Q: The target is a MarR family transcriptional regulator from Alphaproteobacteria: MLLRDEDDEGQRDLILDQYLPYRMAVIAHLMSQGFAKRYSKEYDMTIGEWRVMANLGHIEPQSGHEIGAHSHLDKVQVSRAVARLEKKGWIQREGDTVDRRRNLLKLTAEGRIVFERLGKLALDFEDDVSGALNTEEYAALDRILIKLSKRAESLA

The starting design is a 66-residue minibinder: MLTREQIKEIAKRMGKEFRELYENGASKEELQALANRFYEEAFDNNFYPAEDFVDVADEMEKVLNQ

A model of the two together, with the target as the first chain:
């Protein structure tokens, strides 16, 4: 969908700063960078590591393949994040290395504590972001996001 | 199916390969390509063993990020 500049012919020109998919990408990037500043100094954690932690905090145990699919990370990103998180002692393997179908990952006790603290930081960050919106605007945004998500999935 | 010891052997071999490339003046692009192959192989073969894989990955990342 293209945003329109008004002109005599009614012709629509692409103006990137008014183009919805681009605006959504920019906002998502800025919010990700803003939240990353909240945790990166304390935890030395990348966005990829956060995604792995968050997915495991929601559902565990998971294989590397499942983590990649659920986190929208490729093979290299998953393996790199897993290696870093294992080094930090925040995730561990649960499966037997002899049976690779059972080589699954889960949070350690320390990892769970970190995840829960990151969750609080995430919710605080969300409150700061949503502070720009009143209650009606936030409710409308939620409905809009649901509609756009469904439409984007159908167009994929 | 790879054993824990076979995984350790592969991780040590690839770590040595990376170190030799670095010492021989390989470009950052060449070093990154080898690191990517290491991570892909780990993903494909479930190479998530504790010490040797993690230690090799840590060494590679220190070089690539510094």
């Amino acid at each position: 969908m293209l945003l329109r500049d008004e002109d005599d012919e009614g012709q629509r020109d692409l103006i990137l700063d008014q183009y919805l998919p681009y605006r959504m990408a920019v906002i998502a990037h800025l919010m990700s960078q803003g939240f990353a500043k909240r945790y990166s100094k304390e935890y030395d954690m990348t966005i990829g590591e956060w995604r792995v932690m968050a997915n495991l905090g929601h559902i565990e145990p998971q294989s590397g393949h499942e983590i990649g699919a659920h986190s929208h990370l490729d093979k290299v990103q998953v393996s790199r994040a897993v290696a870093r998180l294992e080094k930090k002692g925040w995730i561990q393997r649960e499966g037997d290395t002899v049976d690779r179908r059972r080589n699954l990952l889960k949070l350690t006790a320390e990892g769970r504590i970190v995840f829960e603290r990151l969750g609080k930081l995430a919710l605080d960050f969300e409150d700061d972001v949503s502070g720009a919106l009143n209650t009606e605007e936030y409710a409308a945004l939620d409905r809009i996001l649901i509609k756009l998500s469904k439409r984007a999935e159908s167009l994929a | 199916m790879l054993t824990r010891e076979q995984i350790k052997e592969i991780a040590k071999r690839m770590g040595k390969e990376f170190r030799e490339l670095y010492e021989n003046g390989a470009s950052k692009e060449e070093l990154q390509a080898l690191a990517n192959r290491f991570y892909e192989e780990a993903f494909d073969n479930n190479f998530y063993p504790a010490e040797d894989f993690v230690d090799v990955a840590d060494e590679m990342e220190k070089v690539l990020n510094q």

Where do they meet?

A: The site spans target helix residues G64, H65 and much of K75 to K87, strand residues R93 and L105, and loop residues including R100 and N103. The binder mainly uses helices 2 and 3 and the loop between them. Every structure and binding outcome here comes from computation, not experiment.

Q: Each round alters the current lead, the best design so far. What does F43R do to the start?

A: It is predicted to destabilize the complex severely. F43, in binder helix 2, rests against target G64, H65, K75 and V78. Arginine yields no reliable bound model, so one can only infer that a flexible, positive side chain suits this spot poorly.

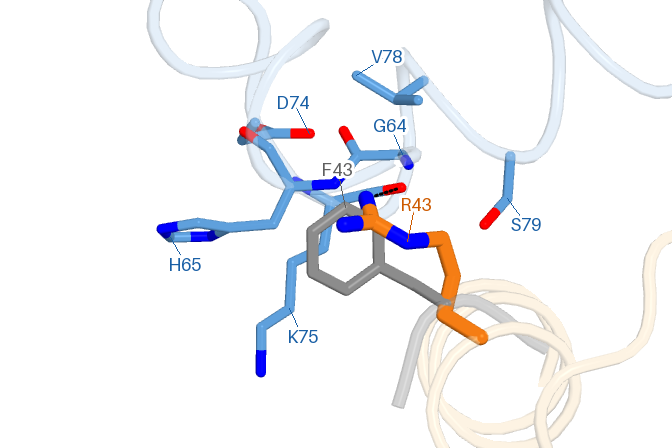
F43R is shown with the old side chain gray, the new one orange, and target G64, H65, K75 and V78 blue. Each close-up shows one of several predicted models, with close polar atoms joined by dashes; the description keeps to bonds found in a majority of the models.

Q: What about E61Q, in helix 3?

A: It is predicted to be neutral, so the start remains the current lead. Glutamate forms a salt bridge with target R80, while glutamine only grazes R80 and R84. That bridge appears dispensable.

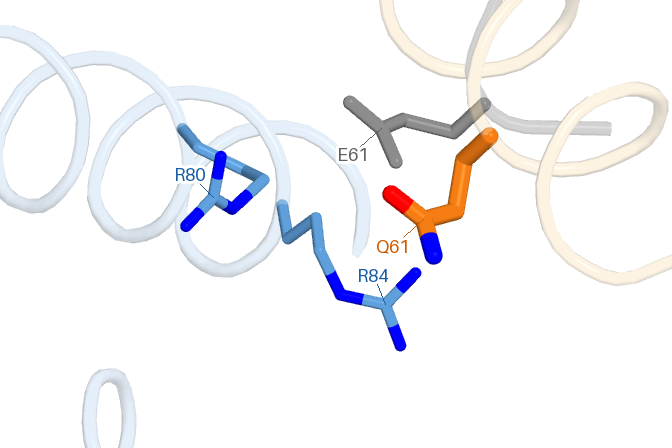
E61Q is shown with target R80 and R84.

Q: And N36D, in helix 2?

A: Predicted binding is about the same, and the change is not kept. Aspartate preserves the contact with target V76 and adds a salt bridge to R80. Binder D55 loses its bridge to target K87, which may offset the gain.

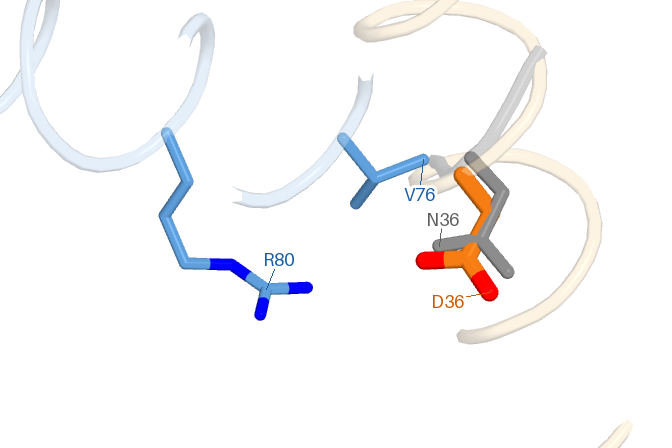
N36D appears beside target V76 and R80.

Q: How does N46E, in the loop after helix 2, fare?

A: It is predicted to stabilize the complex and joins the current lead. The residue gives up packing and a hydrogen bond with target R100 but retains its backbone bond to N103. Binder Y48, P49 and A50 gain contacts with target G64, R93 and E86, respectively, while helix 2 loses some. The benefit may come from the loop resettling, since glutamate gains no partner itself.

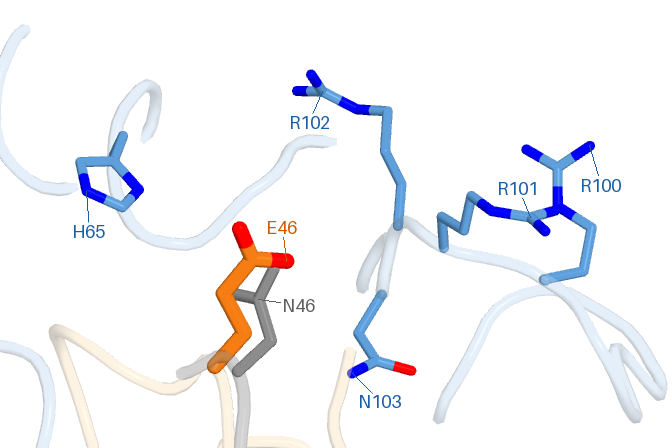
N46E is drawn with target H65 and R100 through N103.

Q: What happens with P49A, in the same loop?

A: Predicted binding is stronger, so the current lead becomes N46E/P49A. Proline touches target E86, R93 and L105, and alanine only R93. Binder A50 also loses its backbone bond to target E86. However, binder F43 regains a backbone hydrogen bond to target S79, and binder Y48 and V54 meet target S79 and A83, respectively. Removing the rigid ring plausibly lets the neighbors seat better.

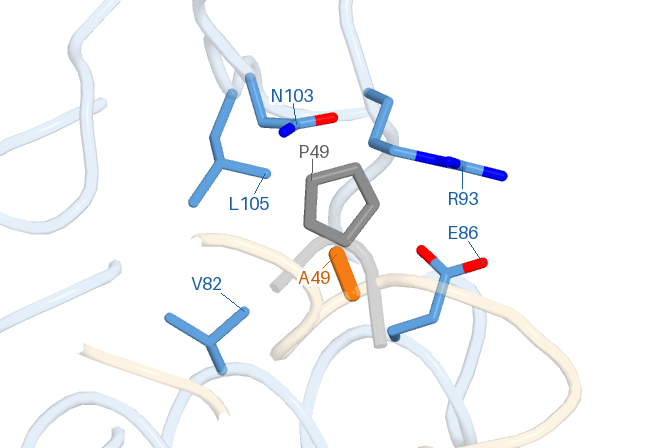
P49A is shown with target E86, R93 and L105.

Q: And E51P, in helix 3?

A: It is expected to make little difference and is set aside. Both residues merely brush target R93, so little contact is at stake. A new salt bridge between binder R4 and target D96 brings no evident benefit.

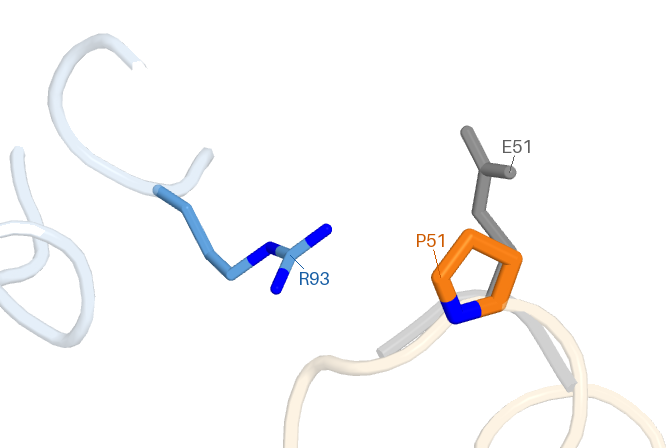
E51P appears with target R93.

Q: What does the charge reversal R4D do in helix 1?

A: It is computed to be neutral, and R4 stays. Although it lies near the like-charged target R93 in the starting design, neither side chain holds a lasting target contact in this round.

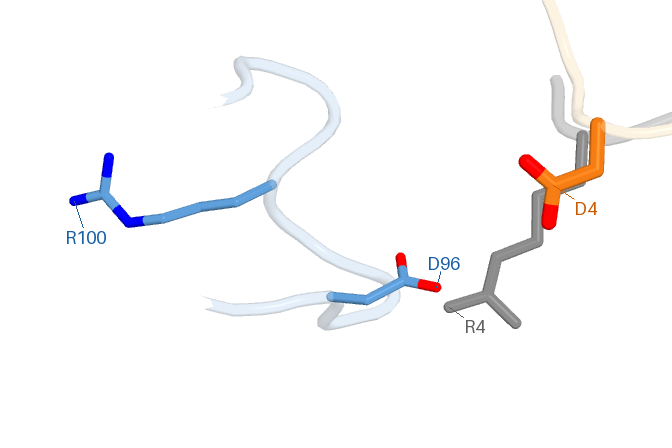
R4D is drawn with target D96 and R100.

Q: How about E51R?

A: Predicted binding is essentially unchanged, as is the current lead. Where glutamate hardly reaches the target, arginine forms a salt bridge with target E86 but also approaches the positive K87. Attraction and repulsion may cancel.

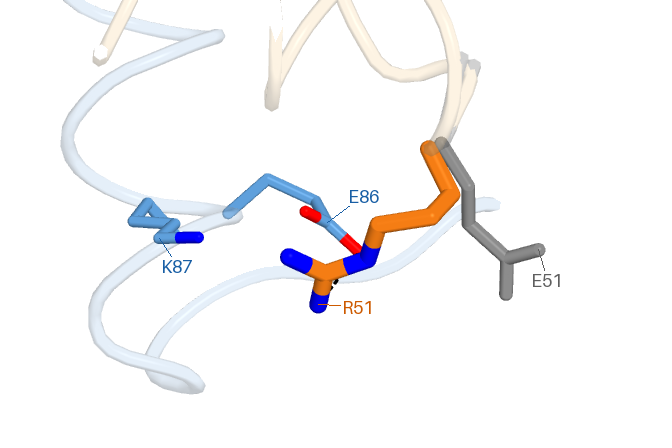
E51R is shown beside target E86 and K87.

Q: What comes of Y39L, in helix 2?

A: It is expected to hurt, so Y39 stays. Leucine touches the same target residues, V76, S79 and R80, so the direct contacts do not explain the result. The broader ring may fit better and support the loop: without it, binder E46 and Y48 lose packing against target N103 and L105, respectively.

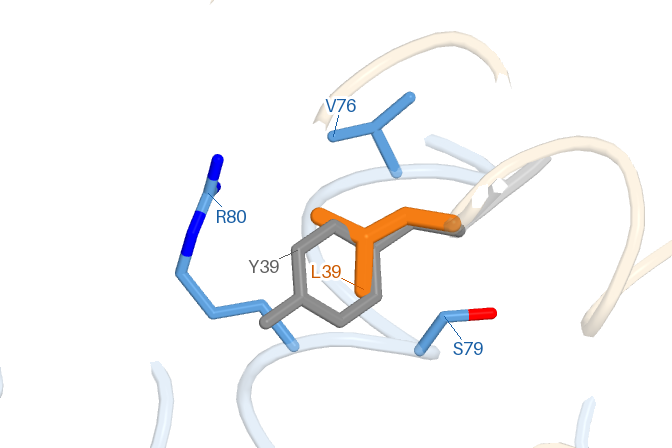
Y39L appears with target V76, S79 and R80.

Q: And F43Y?

A: It is predicted to be neutral and is not carried forward. Tyrosine still lies against target H65, K75 and V78, trading the G64 contact for a backbone hydrogen bond to H65. The shared aromatic ring probably does the work, with the hydroxyl simply tolerated.

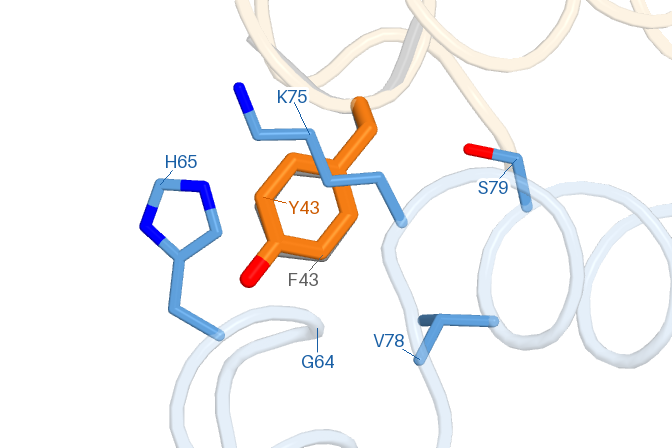
F43Y is drawn among target G64, H65, K75, V78 and S79.

Q: What about Q32E, in helix 2?

A: It is expected neither to help nor to hurt, and Q32 remains. Both side chains only skim target R80, and the added negative charge forms no salt bridge with it.

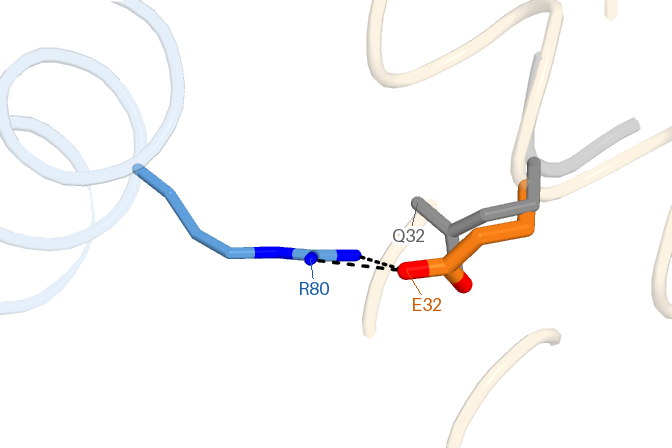
Q32E is shown with target R80.

Q: How does A57V, in helix 3, turn out?

A: Predicted binding holds level, so the current lead stands. The larger valine settles against target A83, which alanine scarcely reaches. Binder F53 also meets that residue, and binder E61 bridges to target R84. Extra contacts do not necessarily improve a design.

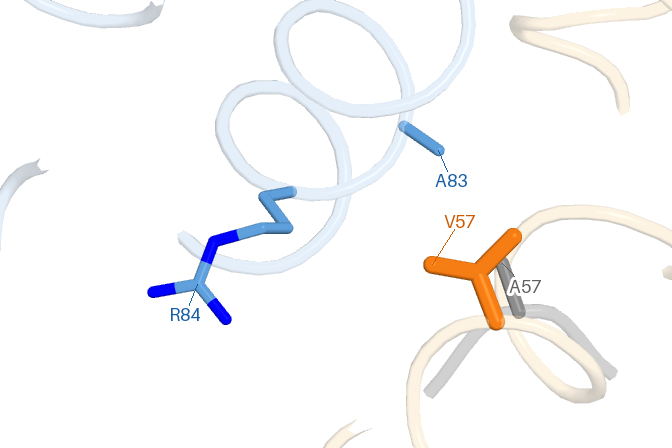
A57V appears beside target A83 and R84.

Q: And M1F, at the binder's N-terminus?

A: The change is computed to be neutral and is dropped. Methionine leans on target R100 and phenylalanine on R101, apparently exchanging one peripheral contact for another of similar worth.

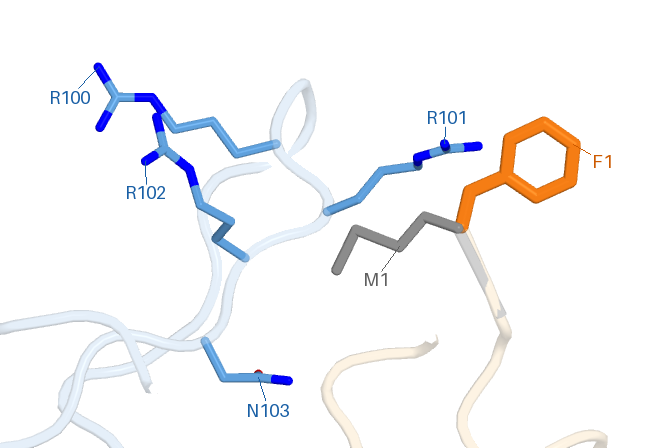
M1F is drawn with target R100 through N103.

Q: What does F43S do?

A: Predicted binding is far weaker, and F43 stays. Serine touches only target K75, losing G64, H65, V78 and the backbone bond to S79. So small and polar a side chain probably leaves the ring's space unfilled.

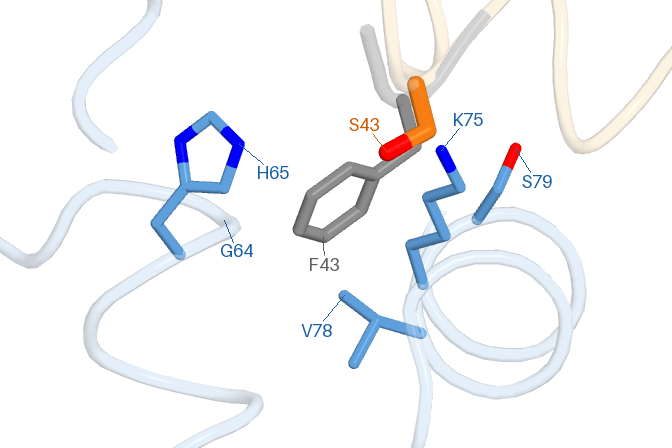
F43S is shown among target G64, H65, K75, V78 and S79.

Q: How about F43Q?

A: It is predicted to be strongly deleterious and is not kept. Glutamine reaches target K75 and V78 and hydrogen-bonds to the G64 backbone, but loses H65 and the bond to S79. A new polar link seems a poor substitute for the ring's broad surface.

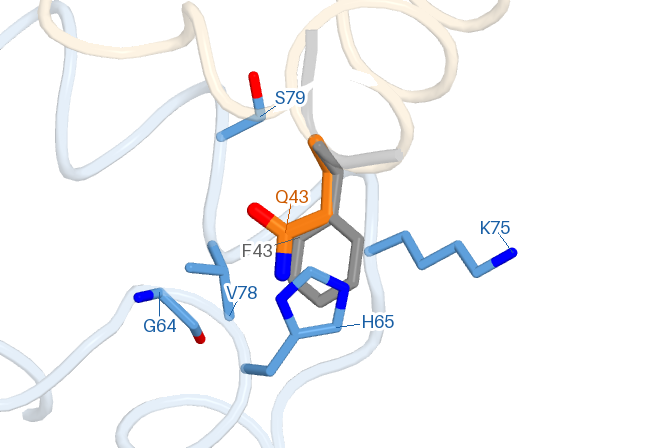
F43Q appears with target G64, H65, K75, V78 and S79.

Q: And D44E, next door in helix 2?

A: It is predicted to be neutral, leaving D44 in place. Either acid forms a salt bridge with target K75, and the longer glutamate's added packing there makes no clear difference.

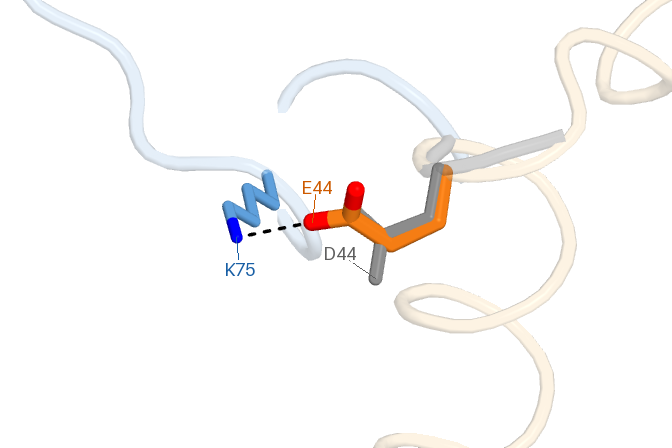
D44E is drawn beside target K75.

Q: What happens with F43L?

A: It is computed to be highly unfavorable, so the current lead is unchanged. Leucine keeps target G64, H65 and K75 but loses V78 and the backbone bond to S79. Being hydrophobic is apparently not enough here.

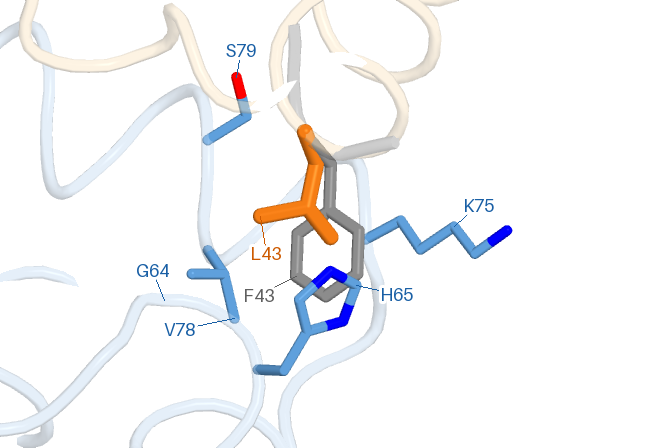
F43L is shown with target G64, H65, K75, V78 and S79.

Q: And with F43I?

A: It is expected to hurt greatly and is set aside. Isoleucine contacts target K75, V78 and S79 but misses G64 and H65, and the backbone bond goes too. Leucine and isoleucine each cover part of a patch that a flat ring seems able to span.

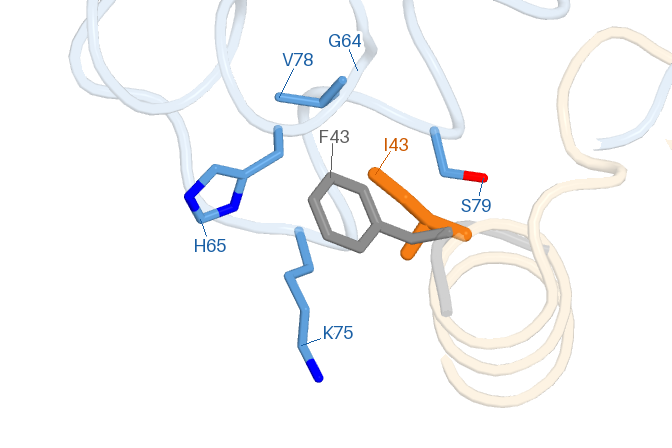
F43I appears among target G64, H65, K75, V78 and S79.

Q: What about A49D, in the loop?

A: It is predicted to destabilize the complex, so A49 stays. Aspartate keeps alanine's contact with target R93, adds a salt bridge to it and touches N103. Yet binder Y48 swaps its hydrogen bond to target G64 for one to S79, binder E46 and V54 lose some packing, and binder R4 nears the like-charged target R93. These shifts may cost more than the bridge supplies.

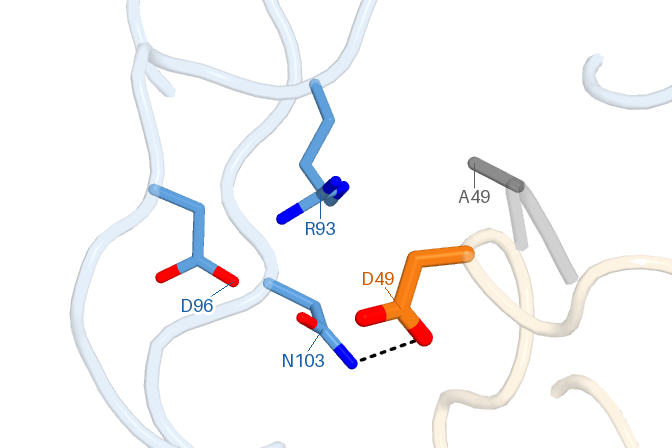
A49D is shown with target R93, D96 and N103, the old binder laid onto the new pose.

Q: Which design ranks best overall?

A: N46E/P49A does, with a confidently modelled interface and far stronger predicted binding than the start. Its sequence is: MLTREQIKEIAKRMGKEFRELYENGASKEELQALANRFYEEAFDNEFYAAEDFVDVADEMEKVLNQ

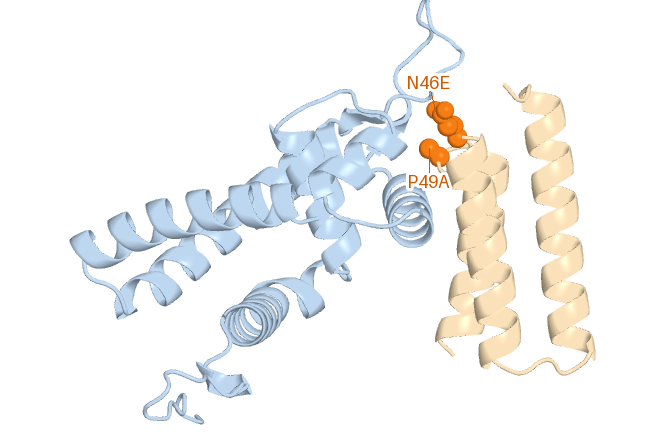
The whole complex shows the target pale blue, the binder pale orange, and binder E46 and A49 as orange spheres.

Q: What does this target want from a binder?

A: Above all, the predictions favor an aromatic ring at binder position 43, reaching from target H65 to K75 and V78. Phenylalanine and tyrosine both serve, while every non-aromatic replacement tried is computed to be far worse. At binder position 39, they prefer tyrosine to leucine against target V76, S79 and R80.

In the binder's loop, they favor glutamate over asparagine at 46, and alanine over proline or aspartate at 49. These choices may work by seating neighbors such as binder Y48, which contacts target G64, S79, V82 and L105 but is never itself varied.

Around this core, binder V54 lies against target A83, E86 and K87, and the binder acids D44, D55 and E61 pair with target K75, K87 and R80, respectively. Glutamate is tolerated at 44 and glutamine at 61, and the changes tried at binder positions 1, 4, 32, 36, 51 and 57 are predicted to be neutral. The predictions argue against giving up the aromatic rings at 39 and 43, or adding a salt bridge at the expense of the loop's fit.